# Reading an antibody interface with dCTP deaminase

The starting design is an antibody Fv, a paired heavy-chain and light-chain variable domain, set against a dCTP deaminase from Bacteroidales. Every structure and effect described here comes from a prediction model, and real binding may differ.

Target sequence, possibly one domain of the enzyme: MIIVSENLKALAEQKGIAPSTMLDEFSITLSLNKRIFRFDIPEGETITYGTTIPDKYKVVIDIEDDYVLKPGQAILACSEEKVKMPRGYMGFLQTKGSLARLFVSVHCCDGQIEPGFEGRITYEICNMGNMAVKLHPGVPVAQLFIFQVSSKTASYNGKYNNSMIPTISNQNKN

Starting design: VH: QVQLVESGGGLVKPGGSLRLSCAASGFPFNQFWMTWIRQAPGQGLEWVSYIKEDGSEKYYADSVKGRFTISRDNAKNSLFLQMNSLRVEDTAVYYCARLTLGAYLNVWGQGTTVTVSS VL: DIQMTQSPSSLSASVGDRVTITCRASQSIGFNLNWYQQKPGKAPKLLIYAIDDLQSGVPSRFSGSGSGTDFTLTISSLQPEDFATYYCQQSSGSGALTFGQGTRLEIK

Structure prediction before any mutation:
Amino acid sequence: MIIVSENLKALAEQKGIAPSTMLDEFSITLSLNKRIFRFDIPEGETITYGTTIPDKYKVVIDIEDDYVLKPGQAILACSEEKVKMPRGYMGFLQTKGSLARLFVSVHCCDGQIEPGFEGRITYEICNMGNMAVKLHPGVPVAQLFIFQVSSKTASYNGKYNNSMIPTISNQNKN
Amino acid sequence: QVQLVESGGGLVKPGGSLRLSCAASGFPFNQFWMTWIRQAPGQGLEWVSYIKEDGSEKYYADSVKGRFTISRDNAKNSLFLQMNSLRVEDTAVYYCARLTLGAYLNVWGQGTTVTVSS
Amino acid sequence: DIQMTQSPSSLSASVGDRVTITCRASQSIGFNLNWYQQKPGKAPKLLIYAIDDLQSGVPSRFSGSGSGTDFTLTISSLQPEDFATYYCQQSSGSGALTFGQGTRLEIK
Repeated sequence: MIIVSENLKALAEQKGIAPSTMLDEFSITLSLNKRIFRFDIPEGETITYGTTIPDKYKVVIDIEDDYVLKPGQAILACSEEKVKMPRGYMGFLQTKGSLARLFVSVHCCDGQIEPGFEGRITYEICNMGNMAVKLHPGVPVAQLFIFQVSSKTASYNGKYNNSMIPTISNQNKN
Repeated sequence: QVQLVESGGGLVKPGGSLRLSCAASGFPFNQFWMTWIRQAPGQGLEWVSYIKEDGSEKYYADSVKGRFTISRDNAKNSLFLQMNSLRVEDTAVYYCARLTLGAYLNVWGQGTTVTVSS
Repeated sequence: DIQMTQSPSSLSASVGDRVTITCRASQSIGFNLNWYQQKPGKAPKLLIYAIDDLQSGVPSRFSGSGSGTDFTLTISSLQPEDFATYYCQQSSGSGALTFGQGTRLEIK
């Protein structure tokens, strides 16, 4: 059962999921963190599914003003907000419609947020269009829909959920 | 260079009206909630009002409900506070601030002073 | 409405001291607890958000902690520029933003 409107507000307050500023009628809105990762892979090199991308190809960027996401580029990012998914509830992430209409996605079909998850939500932001898109830290980019699960479930191990989450620090030097 | 600049403060008699403005620059204003915070002389911080990025939702402190109206013009990157039926207790420095979705205030203006006295 | 109570209302400390300021909410507020610094004649600035996240450009001697209703701002080694008033602030699901009454920190 999807949790919406007054029930979503009550759940968010009671379980500490999100403040009222994040709450819409049907979903929780999430914004872009300033820290992003890009992989700069040499032309002709192949990454085999199931292997780790070498750290030397990872470029860490802390966005100062804006980041220009060029056509065909993809980045790893995360939400500015921390989310706690209570037991008995599961979340599903979707790209905010205004961003999706620029042909930019915030996940590569892995938008599930399991019961017991705690932390920032990882984004896989892809520009599938033919226009460069400018992204500013703190802008809304995603919607998180909350569903009540039909039976009691054990919380999943955070290790599995954290393997692809970028390291995000609010302690960046200026 | 993210910047917020308030204007429109001044001296006004009880029962009068005043309109505050806040000019924003350096960020996509239409993507952020905006807030008014006030501080009476020698006192702490008090939330007055905030408004959603598209203007569709507006929230007010109980002390100003029915008297103050928050609004925004996204084409002009401007935030406003219409203050009617002013009271001596409304005397304060009024700050414009950017409200994040996580509901904290990460950018502040310098403030504009409102004095309500006879 | 959720009320926020800060302790102490004022304190004096020496450079190098460890300083602790507490904030108590009248009910549980999740991650929705933030800290601001305000110097005389200036606008407030954000120090810490979401209990323990340090705002960009804030020195690492500042830290936040707590859960539920009890929260703490810690300055690990007080510096002369840390003379200021400190405010906690919450925003739970009711829509209101509520500040603590403030803690004035004076450097001996």

Numbering runs sequentially along each chain rather than following an antibody scheme.

Heavy-chain W33, Y50, L99 and L101 gather around target T21, while heavy-chain CDR-H1 lies along the target loop from H136 to V139. Heavy-chain K52 forms a salt bridge with target D24. Light-chain D52 and D53 pair with target K82, and D53 also reaches R120. Heavy-chain Y104 and light-chain Y49 both hydrogen-bond to target E80.

Each mutant is built on the running best and compared with it.

## CDR-H3 near target P19 and E81

Q: Does heavy-chain G102D make this binder stickier to the target?

A: No, it is predicted to be far less sticky. G102, in CDR-H3, only grazes target P19, T21, M22 and E81. With aspartate there, the model cannot place the binder with confidence, so there are no reliable new contacts to inspect. A plausible cause is a negative charge forced into a close space beside the acidic E81. The starting design remains the running best.

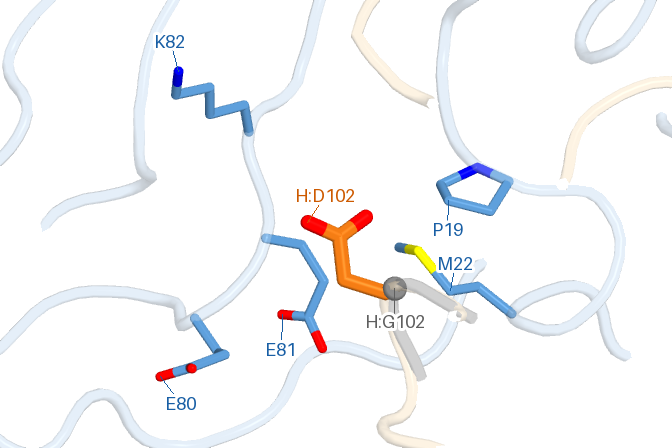
Heavy-chain G102D near target P19, M22, E80, E81 and K82, with the old side chain in gray, the new one in orange and target residues in blue. These views use one predicted model apiece and draw its polar contacts as dashes; the text counts only contacts that most of the models share.

## The light-chain loops

Q: True or false: light-chain G93Y would cost the binder some of its binding to the target.

A: False; it is predicted to gain binding. G93, in CDR-L3, makes only glancing contact with target E13 and S20. Tyrosine lies against A12 and E13 on a target helix, and against G16, A18 and P19 in the following loop. These mostly small, nonpolar residues probably suit a broad ring, which covers surface that glycine leaves open. G93Y joins the running best.

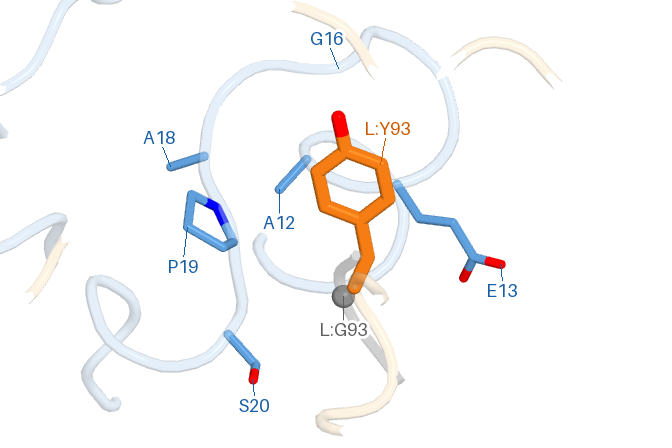
Light-chain G93Y with target A12, E13, G16, A18, P19 and S20.

Q: True or false: light-chain S56D strengthens binding to the target.

A: False; predicted binding is essentially unchanged. S56, in CDR-L2, hydrogen-bonds to target K34, and aspartate turns that link into a salt bridge. Charged groups give up favorable contact with water when they pair, which may cancel the benefit. S56 stays.

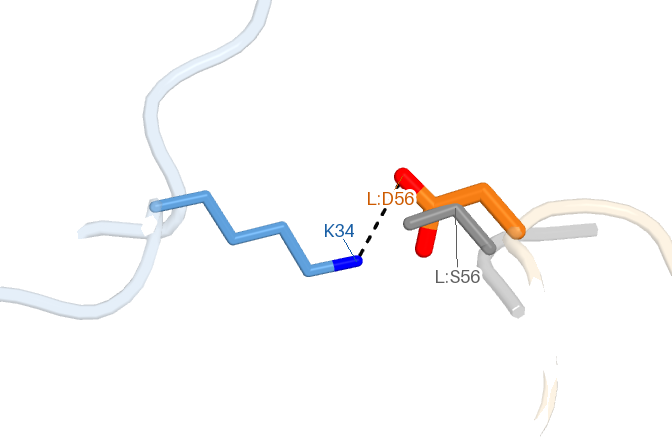
Light-chain S56D with target K34.

Q: Does light-chain G95Y make this binder stickier to the target?

A: No, it is expected to be about equally sticky. G95, in CDR-L3, just brushes target S20. Tyrosine rests against that serine, and light-chain Y93 gains a backbone hydrogen bond to it. A small polar residue may offer a ring too little surface to matter. The substitution is not kept.

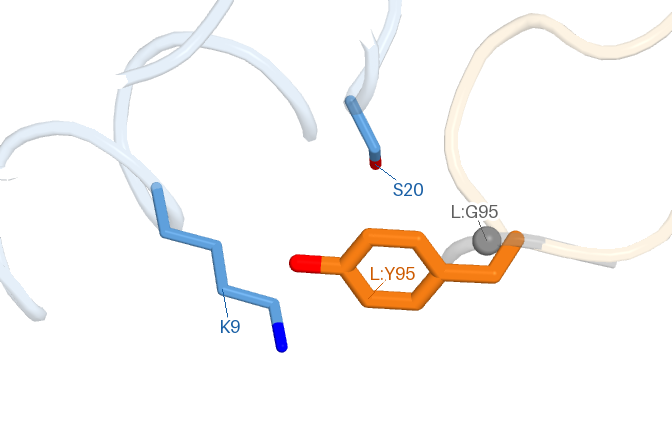
Light-chain G95Y with target K9 and S20.

Q: True or false: light-chain I29N would cost the binder some of its binding to the target.

A: False; modelled binding improves. Neither isoleucine nor asparagine at this CDR-L1 position keeps in contact with the target. Elsewhere, light-chain N32 loses touch with target P19, light-chain A50 with target K82, and light-chain Y93 with target G16. The contacts do not explain the gain, though a change in loop shape is conceivable. I29N is carried forward alongside G93Y.

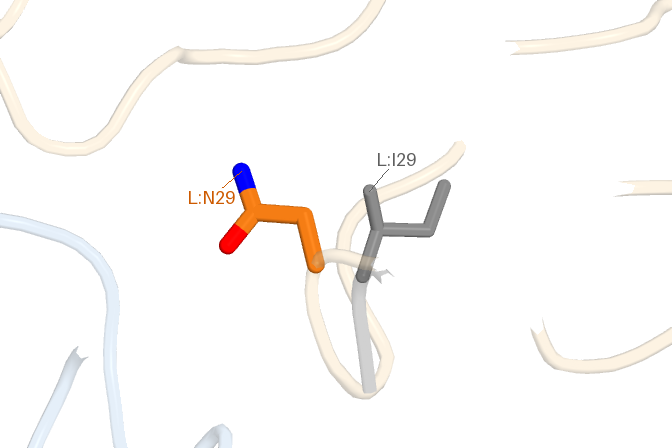
Light-chain I29N, with no target residue near enough to be drawn.

Q: True or false: light-chain S56R strengthens binding to the target.

A: False; computed binding stays about level. Arginine gives up serine's hydrogen bond to target K34, lies against K34 and E64, and hydrogen-bonds to the backbone of target I63. Since serine, aspartate and arginine fare alike, this position seems to have little preference for charge. The running best keeps S56.

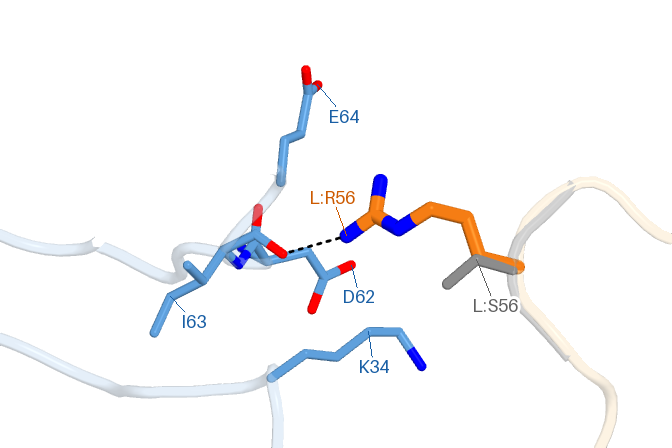
Light-chain S56R with target K34, D62, I63 and E64.

Q: Does light-chain F31G make this binder stickier to the target?

A: No, the prediction is for about equal stickiness. F31, in CDR-L1, leans on target K82, whereas glycine makes no lasting contact. Removing a whole ring with so little effect suggests that its contact with the flexible lysine contributes little. F31 stays.

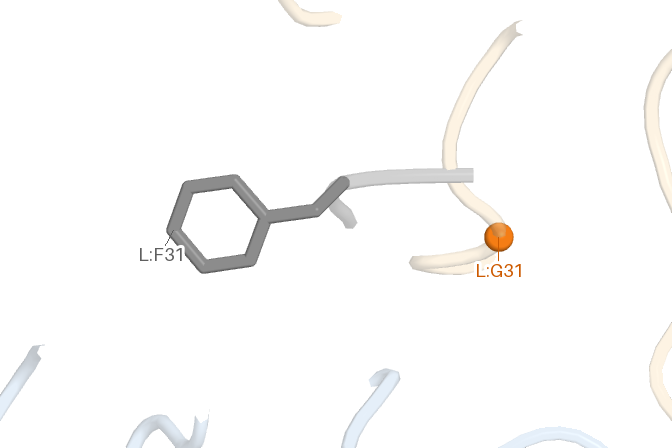
Light-chain F31G, with the old binder overlaid on the new pose and no target residue near enough to be drawn.

## Around target T21 and E80

Q: True or false: heavy-chain W33H together with light-chain Y49R would cost the binder some of its binding to the target.

A: False; binding is predicted to be retained. In CDR-H1, histidine keeps tryptophan's contact with target T21 and adds a hydrogen bond to its backbone. In the light-chain framework, Y49 touches and hydrogen-bonds to target E80. Arginine forms a salt bridge there instead, but also brings its positive charge close to target R120.

Heavy-chain Q31 and L99 pick up contacts with target P140 and T21 respectively, and heavy-chain K52 hydrogen-bonds to the backbone of target L23. Gains and repulsion may offset each other, but the two substitutions cannot be judged separately. Neither is kept.

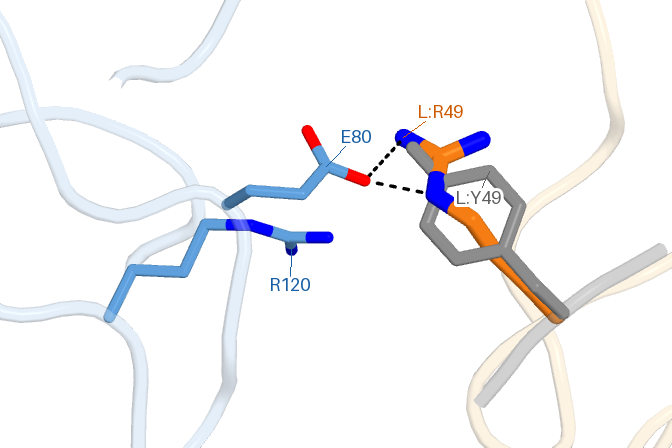
Light-chain Y49R with target E80 and R120.

## The rim, from target H136 to K34 and E13

Q: True or false: heavy-chain F27A strengthens binding to the target.

A: False; predicted binding gets weaker. F27, in CDR-H1, sits against target H136, and alanine no longer reaches it. Heavy-chain F32 loses its own contact with H136 too. The ring at position 27 thus seems both to meet the histidine and to help position its neighbor. F27 stays.

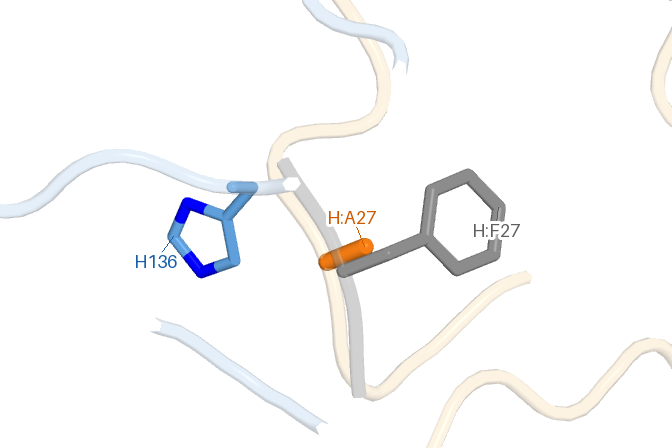
Heavy-chain F27A with target H136.

Q: Does light-chain S56D, now in a background that includes I29N, make this binder stickier to the target?

A: No, it is again modelled as about equally sticky. Aspartate replaces serine's hydrogen bond to target K34 with a salt bridge, and this time also nestles against the lysine. The result supports the view that this position is tolerant but offers little to gain. S56 stays.

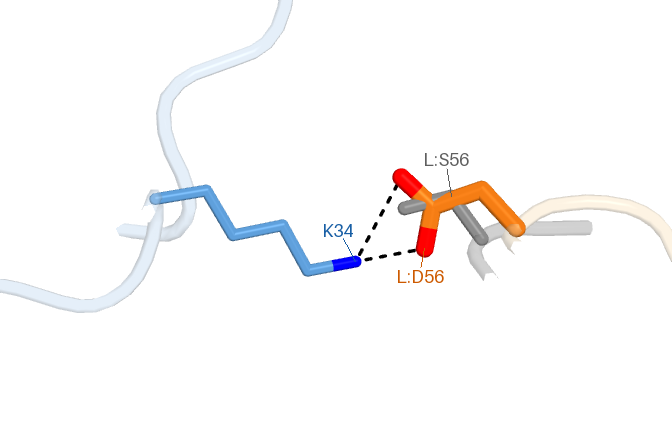
Light-chain S56D with target K34.

Q: True or false: light-chain Y93W would cost the binder some of its binding to the target.

A: False; the model expects binding to hold. In the running best, the consistent partner of Y93 is target E13, and tryptophan lies against the same residue. Either aromatic ring appears to serve, so the tyrosine hydroxyl is probably not essential. Y93 stays.

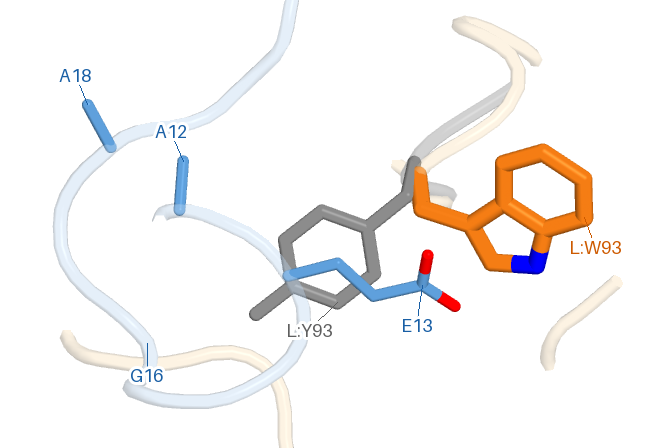
Light-chain Y93W with target A12, E13, G16 and A18.

## The heavy-chain loops and target H136 to P140

Q: True or false: heavy-chain F32W together with heavy-chain T100S strengthens binding to the target.

A: False; computed binding weakens. F32, in CDR-H1, spans target H136, G138 and V139, but tryptophan holds only G138, and heavy-chain F27 also comes away from H136. In CDR-H3, threonine and serine at position 100 both merely skim target T21. Light-chain Y93 gains a hydrogen bond to the backbone of target E13.

The lost contacts suggest that the larger ring fits this loop poorly, although T100S may share the responsibility. Both substitutions are dropped.

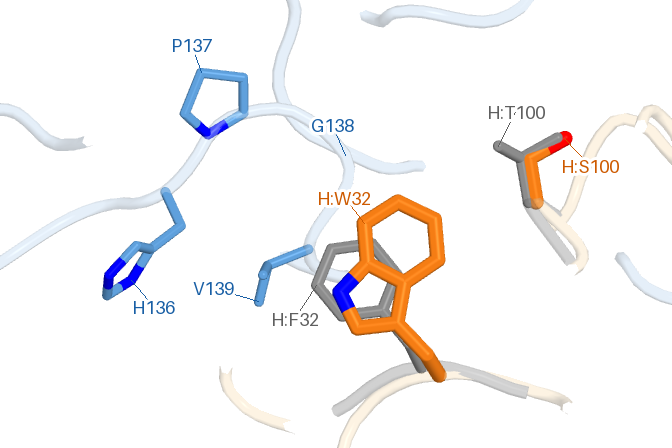
Heavy-chain F32W and T100S, with target H136, P137, G138 and V139.

Q: Do heavy-chain E53Y and heavy-chain G102S together make this binder stickier to the target?

A: Yes, it is predicted to be stickier. E53, in CDR-H2, has no stable partner on the target, whereas tyrosine settles against target P140. Aromatic rings often stack well on proline. S102, like glycine, only grazes target P19, T21, M22 and E81, so this spot apparently accepts a small neutral side chain even though aspartate fares badly.

Heavy-chain L101 gains contact with target S31, and light-chain Y93 regains target G16. Meanwhile heavy-chain A103 leaves target P19, and light-chain Y49 lets go of target E80. The new ring is a tempting explanation, but neither substitution is tested alone. Both join the running best.

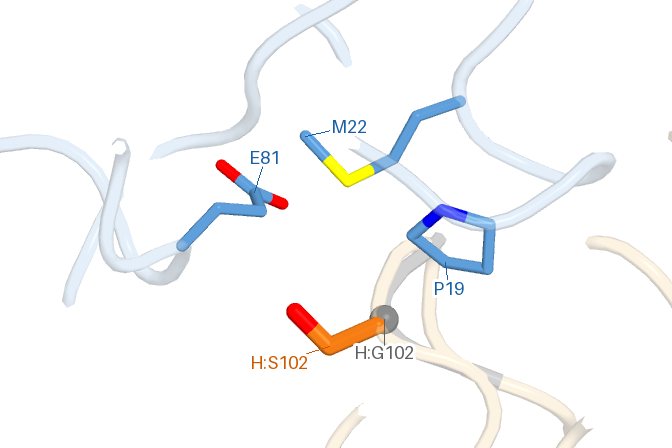
Heavy-chain G102S with target P19, M22 and E81.

Q: True or false: heavy-chain F27Y would cost the binder some of its binding to the target.

A: False; expected binding is about the same. Tyrosine meets target H136 as phenylalanine does. Elsewhere, heavy-chain Y104 moves against target E80, and light-chain Y93 trades its contact with target G16 for a hydrogen bond to the backbone of E13. Set beside F27A, this suggests that the ring matters and the hydroxyl adds little. F27 stays.

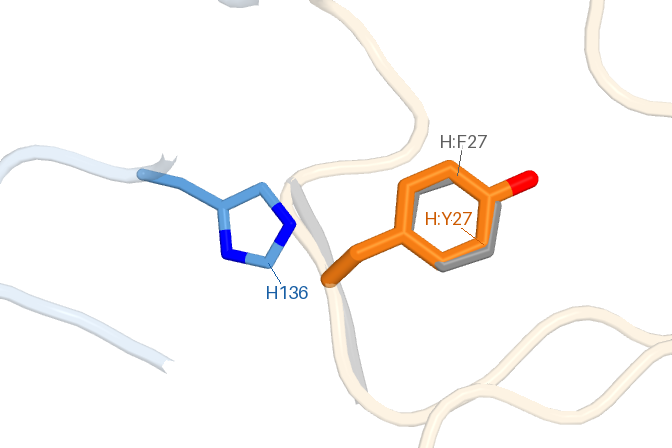
Heavy-chain F27Y with target H136.

## What this target wants from a binder

The best design overall carries light-chain G93Y and I29N with heavy-chain E53Y and G102S. Its interface is modelled with confidence, and it is predicted to bind far better than the starting design.

Final design: VH: QVQLVESGGGLVKPGGSLRLSCAASGFPFNQFWMTWIRQAPGQGLEWVSYIKYDGSEKYYADSVKGRFTISRDNAKNSLFLQMNSLRVEDTAVYYCARLTLSAYLNVWGQGTTVTVSS VL: DIQMTQSPSSLSASVGDRVTITCRASQSNGFNLNWYQQKPGKAPKLLIYAIDDLQSGVPSRFSGSGSGTDFTLTISSLQPEDFATYYCQQSSYSGALTFGQGTRLEIK

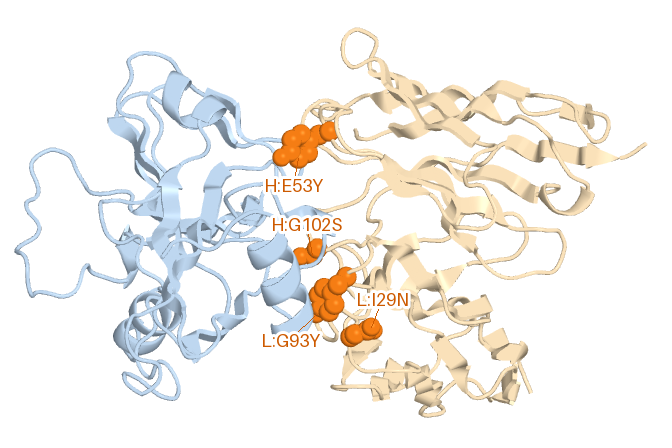
The whole final complex, with the target in pale blue, the binder in pale orange and side chains that differ from the start as orange spheres.

The predictions favor aromatic rings on two target patches. The stretch from E13 to P19 takes tyrosine or tryptophan at light-chain 93. The loop from H136 to P140 takes phenylalanine or tyrosine at heavy-chain 27 and phenylalanine at 32. Heavy-chain Y53 covers P140, though its benefit is seen only together with S102. Light-chain N29 is also favored, for reasons the contacts leave open.

Heavy-chain W33, Y50 and L101 continue to surround target T21. The lasting polar links join heavy-chain K52 to target D24, heavy-chain Y104 to target E80, and light-chain D52 and D53 to the target's basic K82 and R120 patch. None of these positions is tested alone.

The predictions favor keeping heavy-chain 102 small and uncharged, and argue against aspartate there, alanine at heavy-chain 27, and the heavy-chain F32W and T100S pair. Charge at light-chain 56 or a ring at light-chain 95 brings little predicted return.